# Designing a nanobody against coiled-coil domain-containing protein 58

The target is coiled-coil domain-containing protein 58 from Spizellomyces.

Target sequence: MMDPTVNPAVCEDFSLFKRVLKDLRTLDDNVVPRLNALTTRSVDLNKSCRAFYEQLDESYRHRERLISKCKHLTDERIATKRKQLEEQPNDIDLKLSIQADEAKARAINAEFTVEEILRERTSEVFKARCWGTLVSEDFWKVLR

Starting nanobody, numbered sequentially: EVQLVESGGGLVQAGGSLRLSCVASGITKSRISMAWYRQPPGNERDWVATIIGNIPLYADSVKGRFTVSRDNAKNTLYLQMNSLEPEDTATYYCWDDSSKIWGQGTLVTVSS

This is the structural model for those sequences.
């Protein structure tokens, strides 16, 4: 059964993975000017803050799924290549391919830490500007 | 509940173009990731294109010929299909990742 949630093609090209993730993170990168504009221009601050919270929720869930899926697929590729190496232990190209994938896996896993840093910053700004919108602390946690 | 309705399919000669639309209705949230899939007659559903945020991704078989885009104001996902080949004949389906919903599909037939 095909799982269309995250297309594997984005995980096979690390530069594409990073571009997609950077695009989705624009919401957090611009959090200060966006929330400042809401607090100075909104007729109904609570409605605007709720809408922004919903945008964050959708973005965070997609980013978590993206990072987790790509980590999983890369780990599976490494495991497959290690089995192949057991059958052909002198295959230098395979060894180098495994090392490249292991470096990619570490880089993908590090993106969870970047998520944590961004959400800590966003939560501080959100709580200060959207004080009437209560959000659980669990919302800001990154699901690995 | 979100519903997806595809349209724009039909019969076209090889080398021609079609533009497919997928209109989302119901409770519409920010739709971060949407995709087009196609099912050729007698075969499984194959990935065609995805748009995540503002970034389009394409299957190798359609790169350079197909363009995915969307209009958030109209809640519509588009697939512009150029330089169509008979192998592009299929029912085309829209997918929304947030709601996990498929559309009902629109048939595209490309004749020689």
């Amino acid at each position: 059964m095909m799982d269309p949630t995250v297309n594997p093609a984005v995980c096979e090209d690390f530069s594409l993975f990073k571009r997609v993730l950077k695009d989705l993170r624009t919401l957090d990168d611009n959090v200060v000017p966006r929330l400042n504009a809401l607090t100075t221009r909104s007729v109904d601050l609570n409605k605007s803050c709720r809408a922004f919270y919903e945008q964050l929720d959708e973005s965070y869930r997609h980013r978590e799924r993206l990072i987790s899926k790509c980590k999983h697929l890369t780990d599976e590729r490494i495991a497959t290549k290690r089995k192949q190496l057991e059958e052909q232990p002198n295959d230098i190209d395979l060894k180098l391919s495994i090392q490249a994938d292991e470096a990619k896996a570490r880089a993908i896993n590090a993106e969870f830490t970047v998520e944590e840093i961004l959400r800590e910053r966003t939560s501080e700004v959100f709580k200060a500007r959207c004080w009437g919108t209560l959000v659980s602390e669990d919302f800001w946690k990154v699901l690995r | 509940e979100v519903q997806l309705v595809e349209s724009g399919g039909g019969l076209v000669q090889a080398g021609g173009s079609l533009r497919l639309s997928c209109v989302a209705s119901g409770i519409t949230k920010s739709r971060i990731s949407m995709a087009w899939y196609r099912q050729p007659p007698g075969n499984e559903r194959d990935w065609v294109a995805t748009i995540i945020g503002n970034i389009p991704l394409y299957a190798d078989s359609v790169k350079g010929r197909f363009t995915v885009s969307r209009d958030n104001a109209k809640n519509t996902l588009y697939l512009q299909m150029n330089s169509l080949e008979p192998e592009d004949t299929a029912t085309y389906y829209c997918w929304d990742d947030s709601s996990k919903i498929w559309g009902q599909g629109t048939l595209v037939t490309v004749s020689s």

All structures and binding effects described here are computed rather than measured.

## I32P and I52V

What happens when the binder takes I32P in CDR1 and I52V in CDR2?

Predicted affinity falls sharply, and the starting nanobody remains the running best. Binder I32 originally rests against target L24, E58, S59 and H62, and binder I52 against target V20 and L24. The new design has no reliable pose. Proline may distort the loop and valine may leave a gap, but their effects cannot be separated.

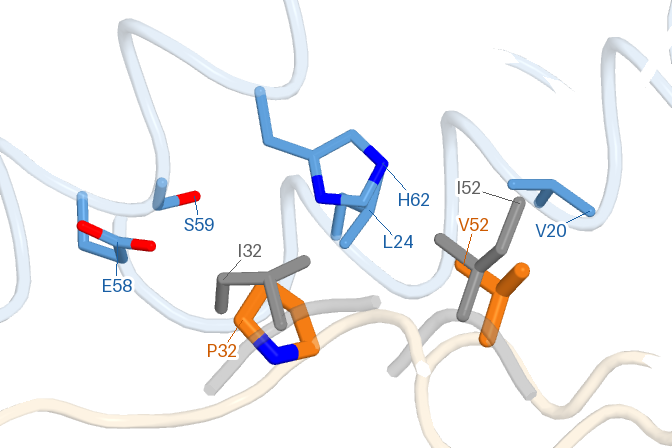
I32P and I52V, with old side chains in gray and new in orange, beside target V20, L24, E58 and H62 in blue. Throughout, dashed lines are the polar contacts of just the one model drawn; the description keeps to bonds found in a majority of the models.

## I55V, D97E and S98D

How does the binder fare with I55V, D97E and S98D?

The combination is predicted to be neutral and is not kept. Binder V55 retains target V20 and D23 and adds R19. Binder E97 gives up aspartate's hydrogen bond to target H62 and salt bridge to R65, bonding instead to the target's V6 backbone. Binder D98 loses serine's bond to target E58 but takes over the R65 bridge, so gains and losses plausibly cancel.

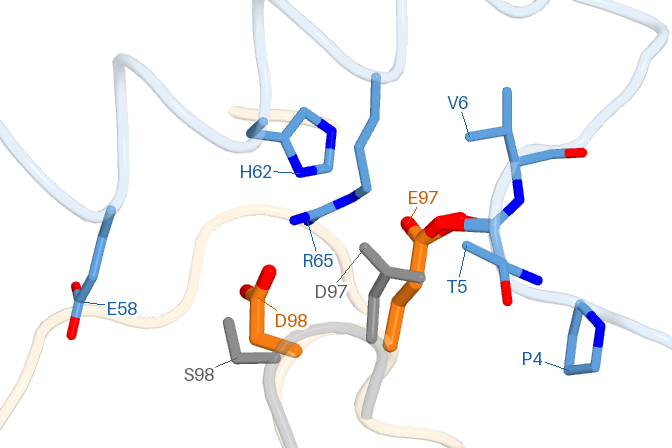
D97E and S98D with target V6, E58, H62 and R65.

## L57Q, D97K and S98K

What follows from L57Q together with D97K and S98K?

The predicted effect is strongly negative, leaving the running best unchanged. No convincing complex emerges. Polar glutamine replaces a leucine that lies against target V10 and L16, while K97 reverses the charge that pairs with target R65. Lost hydrophobic contact and new repulsion are both plausible causes.

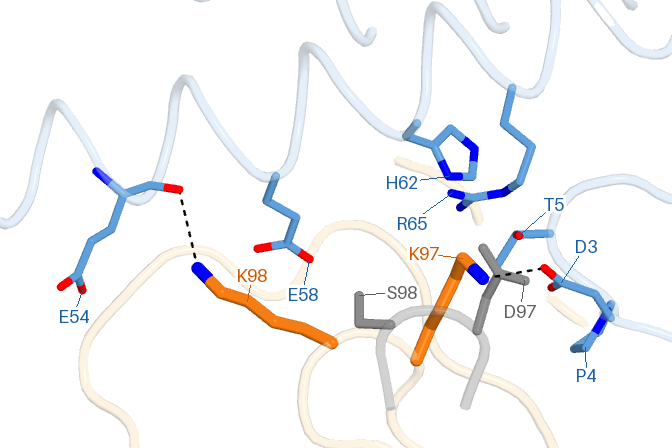
D97K and S98K near target E58, H62 and R65.

## N54R, L57V and D97E

Which way do N54R, L57V and D97E move the prediction?

Predicted affinity rises, and this design becomes the running best. Binder R54 keeps the backbone hydrogen bond to target D23 and exchanges asparagine's side-chain bond for a salt bridge. Binder V57 still meets target V10 and L16, and binder E97 preserves the links to target T5, H62 and R65. Binder K100 also no longer sits near the like-charged target R65. Better charge matching may explain the gain, though no replacement is tested alone.

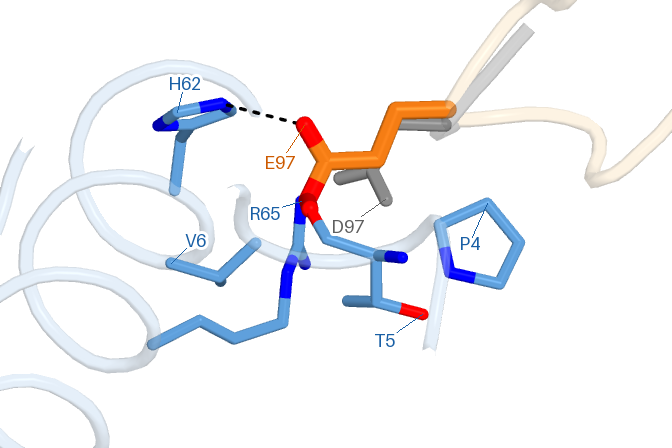
D97E beside target T5, H62 and R65.

## I32Q, T50V and V57L

What do I32Q, T50V and V57L do to this new running best?

They are predicted to be highly deleterious and are dropped. The binder cannot be placed with confidence. L57 is tolerated in the starting nanobody and T50 only grazes target N7, so suspicion falls on I32Q, which puts a polar amide where isoleucine meets target L24, E58 and H62.

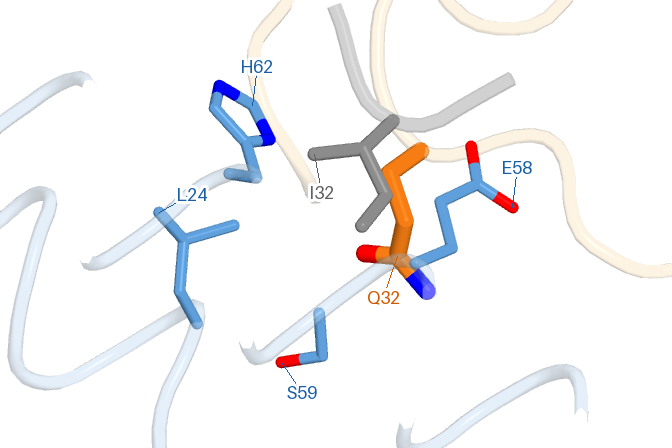
I32Q among target L24, E58, S59 and H62.

## S30G, R54N and S98G

How much do S30G, R54N and S98G matter together?

Predicted affinity stays about level, and the running best stands. Neither serine has much target contact to lose here. Binder N54 again hydrogen-bonds to target D23 in place of the salt bridge, and binder K100 returns near target R65. This suggests that arginine is not essential at position 54, and cautions against crediting it with the earlier gain.

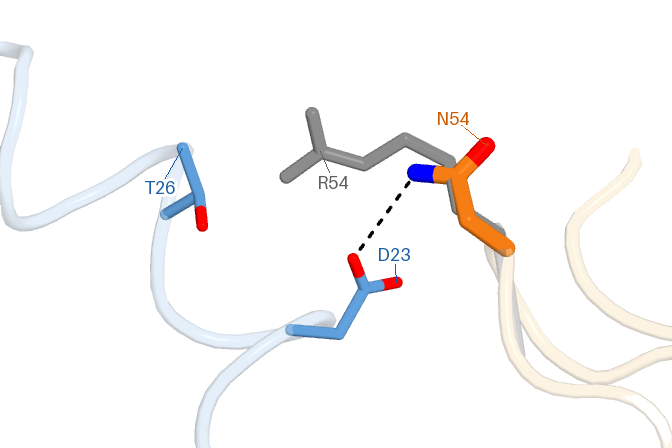
R54N with target D23 and T26.

## I32L, I52L and E97D

What is the effect of I32L, I52L and E97D?

Predicted affinity falls, so none is retained. Binder L32 keeps its neighbours, adding target S59 and a backbone hydrogen bond to target E58. Binder L52 trades target L24 for H62, while binder D97 makes the same contacts as glutamate. Elsewhere, binder W102 loses target P4. The lost nonpolar contacts may outweigh the additions, but the cause is unclear.

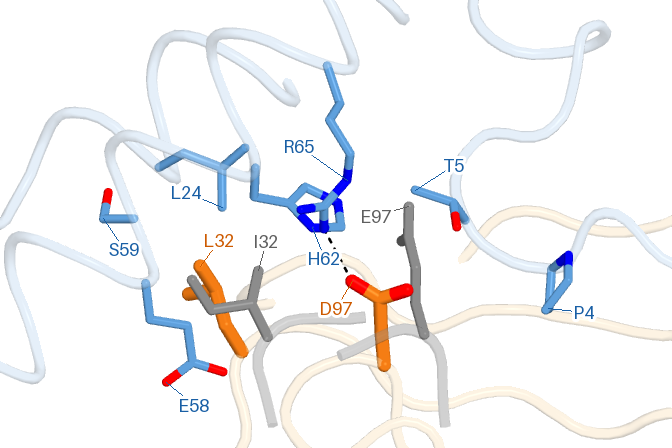
I32L and E97D with target L24, E58, H62 and R65.

## I52F, I55M and V57F

How does the design respond to I52F, I55M and V57F in CDR2?

The predicted effect is large and negative, and the running best holds. The original side chains cover target V10, L16, V20, D23 and L24, a mostly hydrophobic helical surface. The replacements are also hydrophobic but may be too bulky or long to fit; without a dependable pose, that remains a guess.

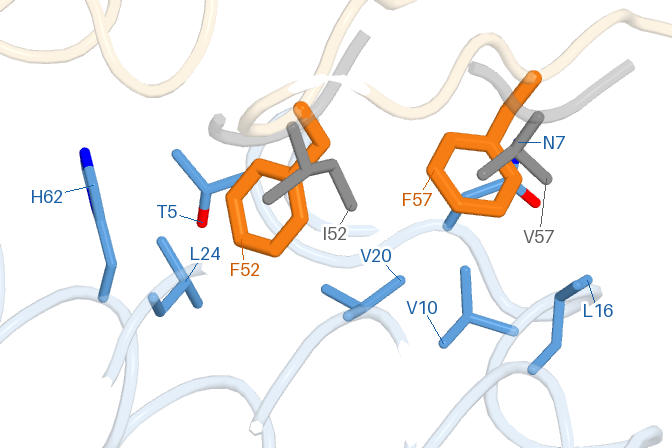
I52F and V57F beside target V10, L16, V20 and L24.

## K29N and R54F

What comes of pairing K29N with R54F?

Predicted affinity falls steeply, and both are discarded. Binder K29 contacts target E58 and forms a salt bridge with it, whereas N29 hydrogen-bonds to target E54. Binder F54 keeps only the backbone bond to target D23. Losing two salt bridges probably costs much, especially since phenylalanine, unlike asparagine, has no polar group to offer the aspartate.

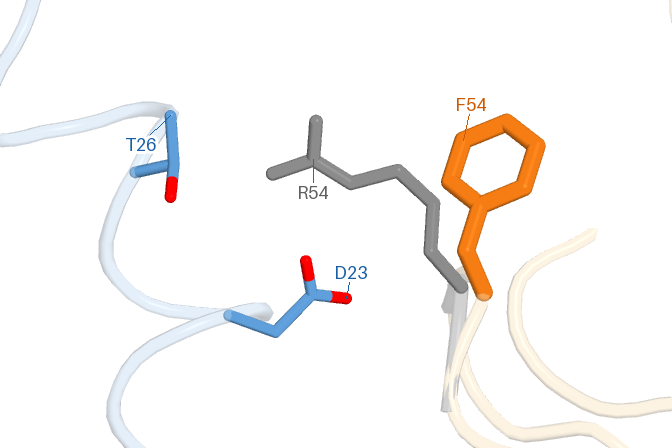
R54F next to target D23 and T26.

## S30P and T50F

Where do S30P and T50F leave the binder?

The pair is predicted to be beneficial and joins the running best. Binder S30 only brushes target E58, but P30 sits against target E54, Q55 and E58. Likewise, binder F50 turns a marginal touch on target N7 into steady contact. Either may fill unused space, and proline may also stiffen CDR1. Together they apparently outweigh binder I52 losing target L24 and binder V57 losing target V10.

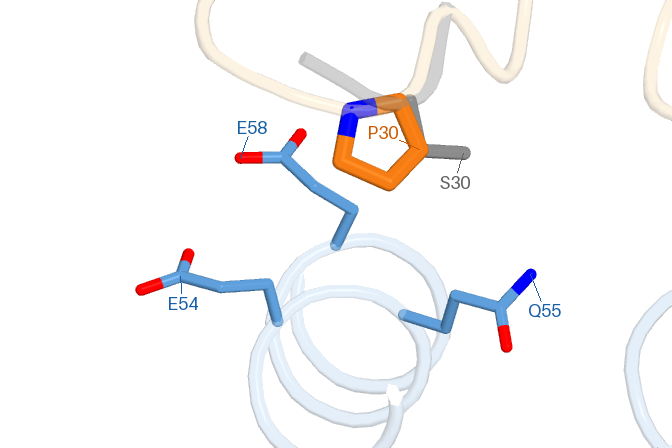
S30P with target E54, Q55 and E58.

## R31Q and S98N

Do R31Q and S98N shift the prediction?

Their predicted effect is roughly neutral, so the running best is unchanged. Binder position 31 has no lasting target contact with either side chain. Binder N98 merely skims target E58, to which serine hydrogen-bonds. Target H62 gains contact with binder I52 but loses its bond to binder E97, and these changes seem to balance.

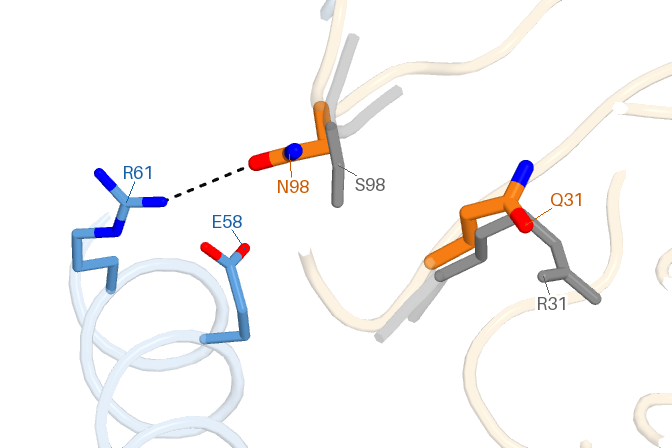
R31Q and S98N near target E58 and R61.

## S98N, S99N and K100E

What about S98N, S99N and K100E, all in CDR3?

Predicted affinity rises, and all three enter the running best. Binder N98 now lies against target E58 as well as hydrogen-bonding to it, although binder E97 loses its bond to target H62. Neither N99 nor E100 holds a target contact, so contacts explain little. Because S98N also appears in the preceding neutral design, the other replacements may contribute, perhaps through E100 offering a more suitable charge in the vicinity of target R65.

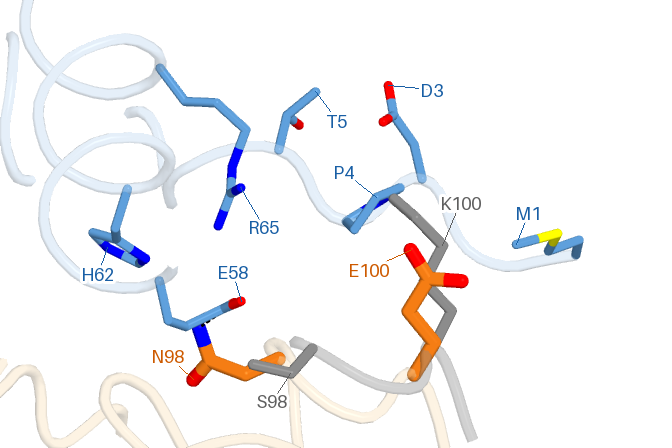
S98N and K100E with target T5, E58, H62 and R65.

## S33G and V57G

What results from two glycine replacements, S33G and V57G?

They are predicted to be strongly deleterious and are not adopted. Binder position 33 grazes target H62 either way, but G57 loses valine's contact with target L16. Binder N98 fits less closely against target E58, and binder K29 approaches the like-charged target R61. New contacts from binder I52 and E97 to target L24 and H62, respectively, do not compensate. A missing hydrophobic side chain and looser loops are likely contributors.

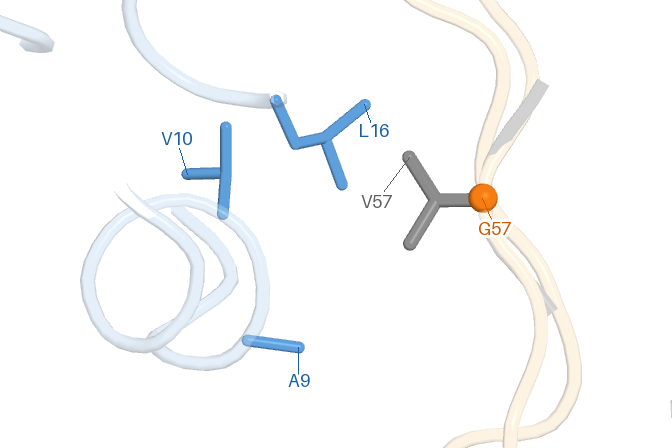
V57G beside target A9, V10 and L16.

## I52L, I55M and N98D

How do I52L, I55M and N98D compare with the running best?

Predicted affinity falls far below it, and the design is set aside. No trustworthy pose is found. Leucine and methionine may fit less well than the isoleucines around target R19, V20 and D23. Binder D98 could repel target E58, but an earlier neutral design tolerates it, which points more toward the CDR2 replacements.

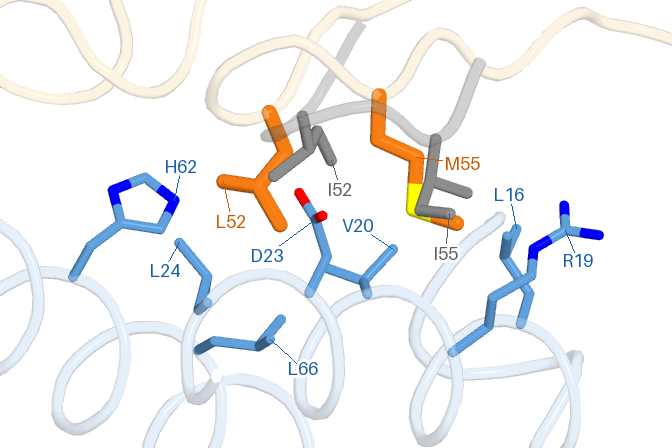
I52L and I55M with target R19, V20, D23 and L24.

## I32Y, R54Y and W95I

What does the binder make of I32Y, R54Y and W95I?

The predicted effect is severely negative, and the running best stays. The pose shifts: binder Y32 leaves target E58 and S59 for T5, L24 and a hydrogen bond to D23. Binder Y54 loses target D23, binder I95 loses target P4, and binder P30 and N98 let go of target E58. A few contacts form elsewhere, but the altered side-chain shapes appear to dislodge several anchors at once.

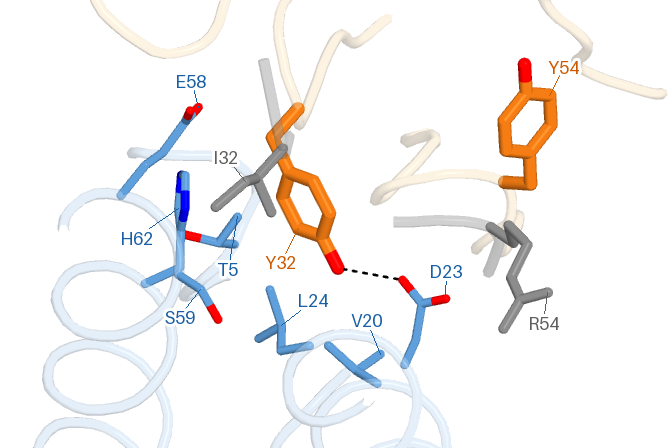
I32Y and R54Y among target T5, D23, L24, E58 and H62.

## The resulting nanobody

The best design overall carries S30P, T50F, N54R, L57V, D97E, S98N, S99N and K100E. Its predicted affinity is far above that of the start, and its interface is modelled with confidence.

Final sequence: EVQLVESGGGLVQAGGSLRLSCVASGITKPRISMAWYRQPPGNERDWVAFIIGRIPVYADSVKGRFTVSRDNAKNTLYLQMNSLEPEDTATYYCWDENNEIWGQGTLVTVSS

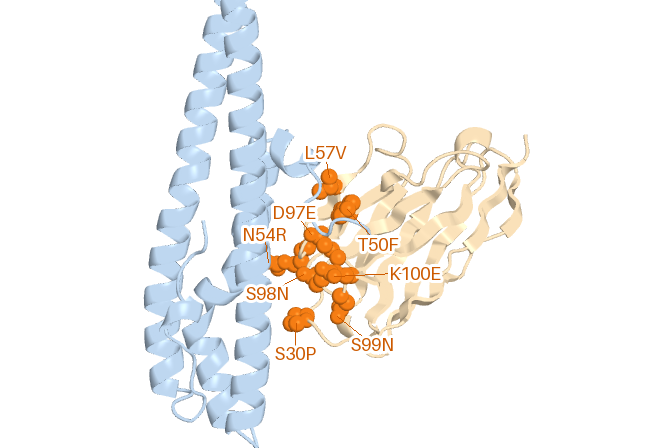
The final complex, with the target pale blue, the binder pale orange and the replaced side chains as orange spheres.

## What this target wants from a binder

The predictions favor medium-sized aliphatic side chains on the target's helices: binder I32 against target E58, S59 and H62, binder I52 and I55 around target V20, and valine or leucine at binder position 57 against target L16. Binder P30 and F50 together extend the contact, while binder W47, W95 and W102 cover the target's N-terminal stretch.

The favored polar partners are arginine or asparagine at binder position 54 for target D23, an acid at position 97 for target R65, and binder K29 and N98 for target E58.

Because replacements always come in groups, the warnings are tentative. Every design that alters binder I32 or I52 loses predicted affinity. The predictions also disfavor designs with an aromatic residue at 54, methionine at 55, glycine, glutamine or phenylalanine at 57, or lysines at 97 and 98.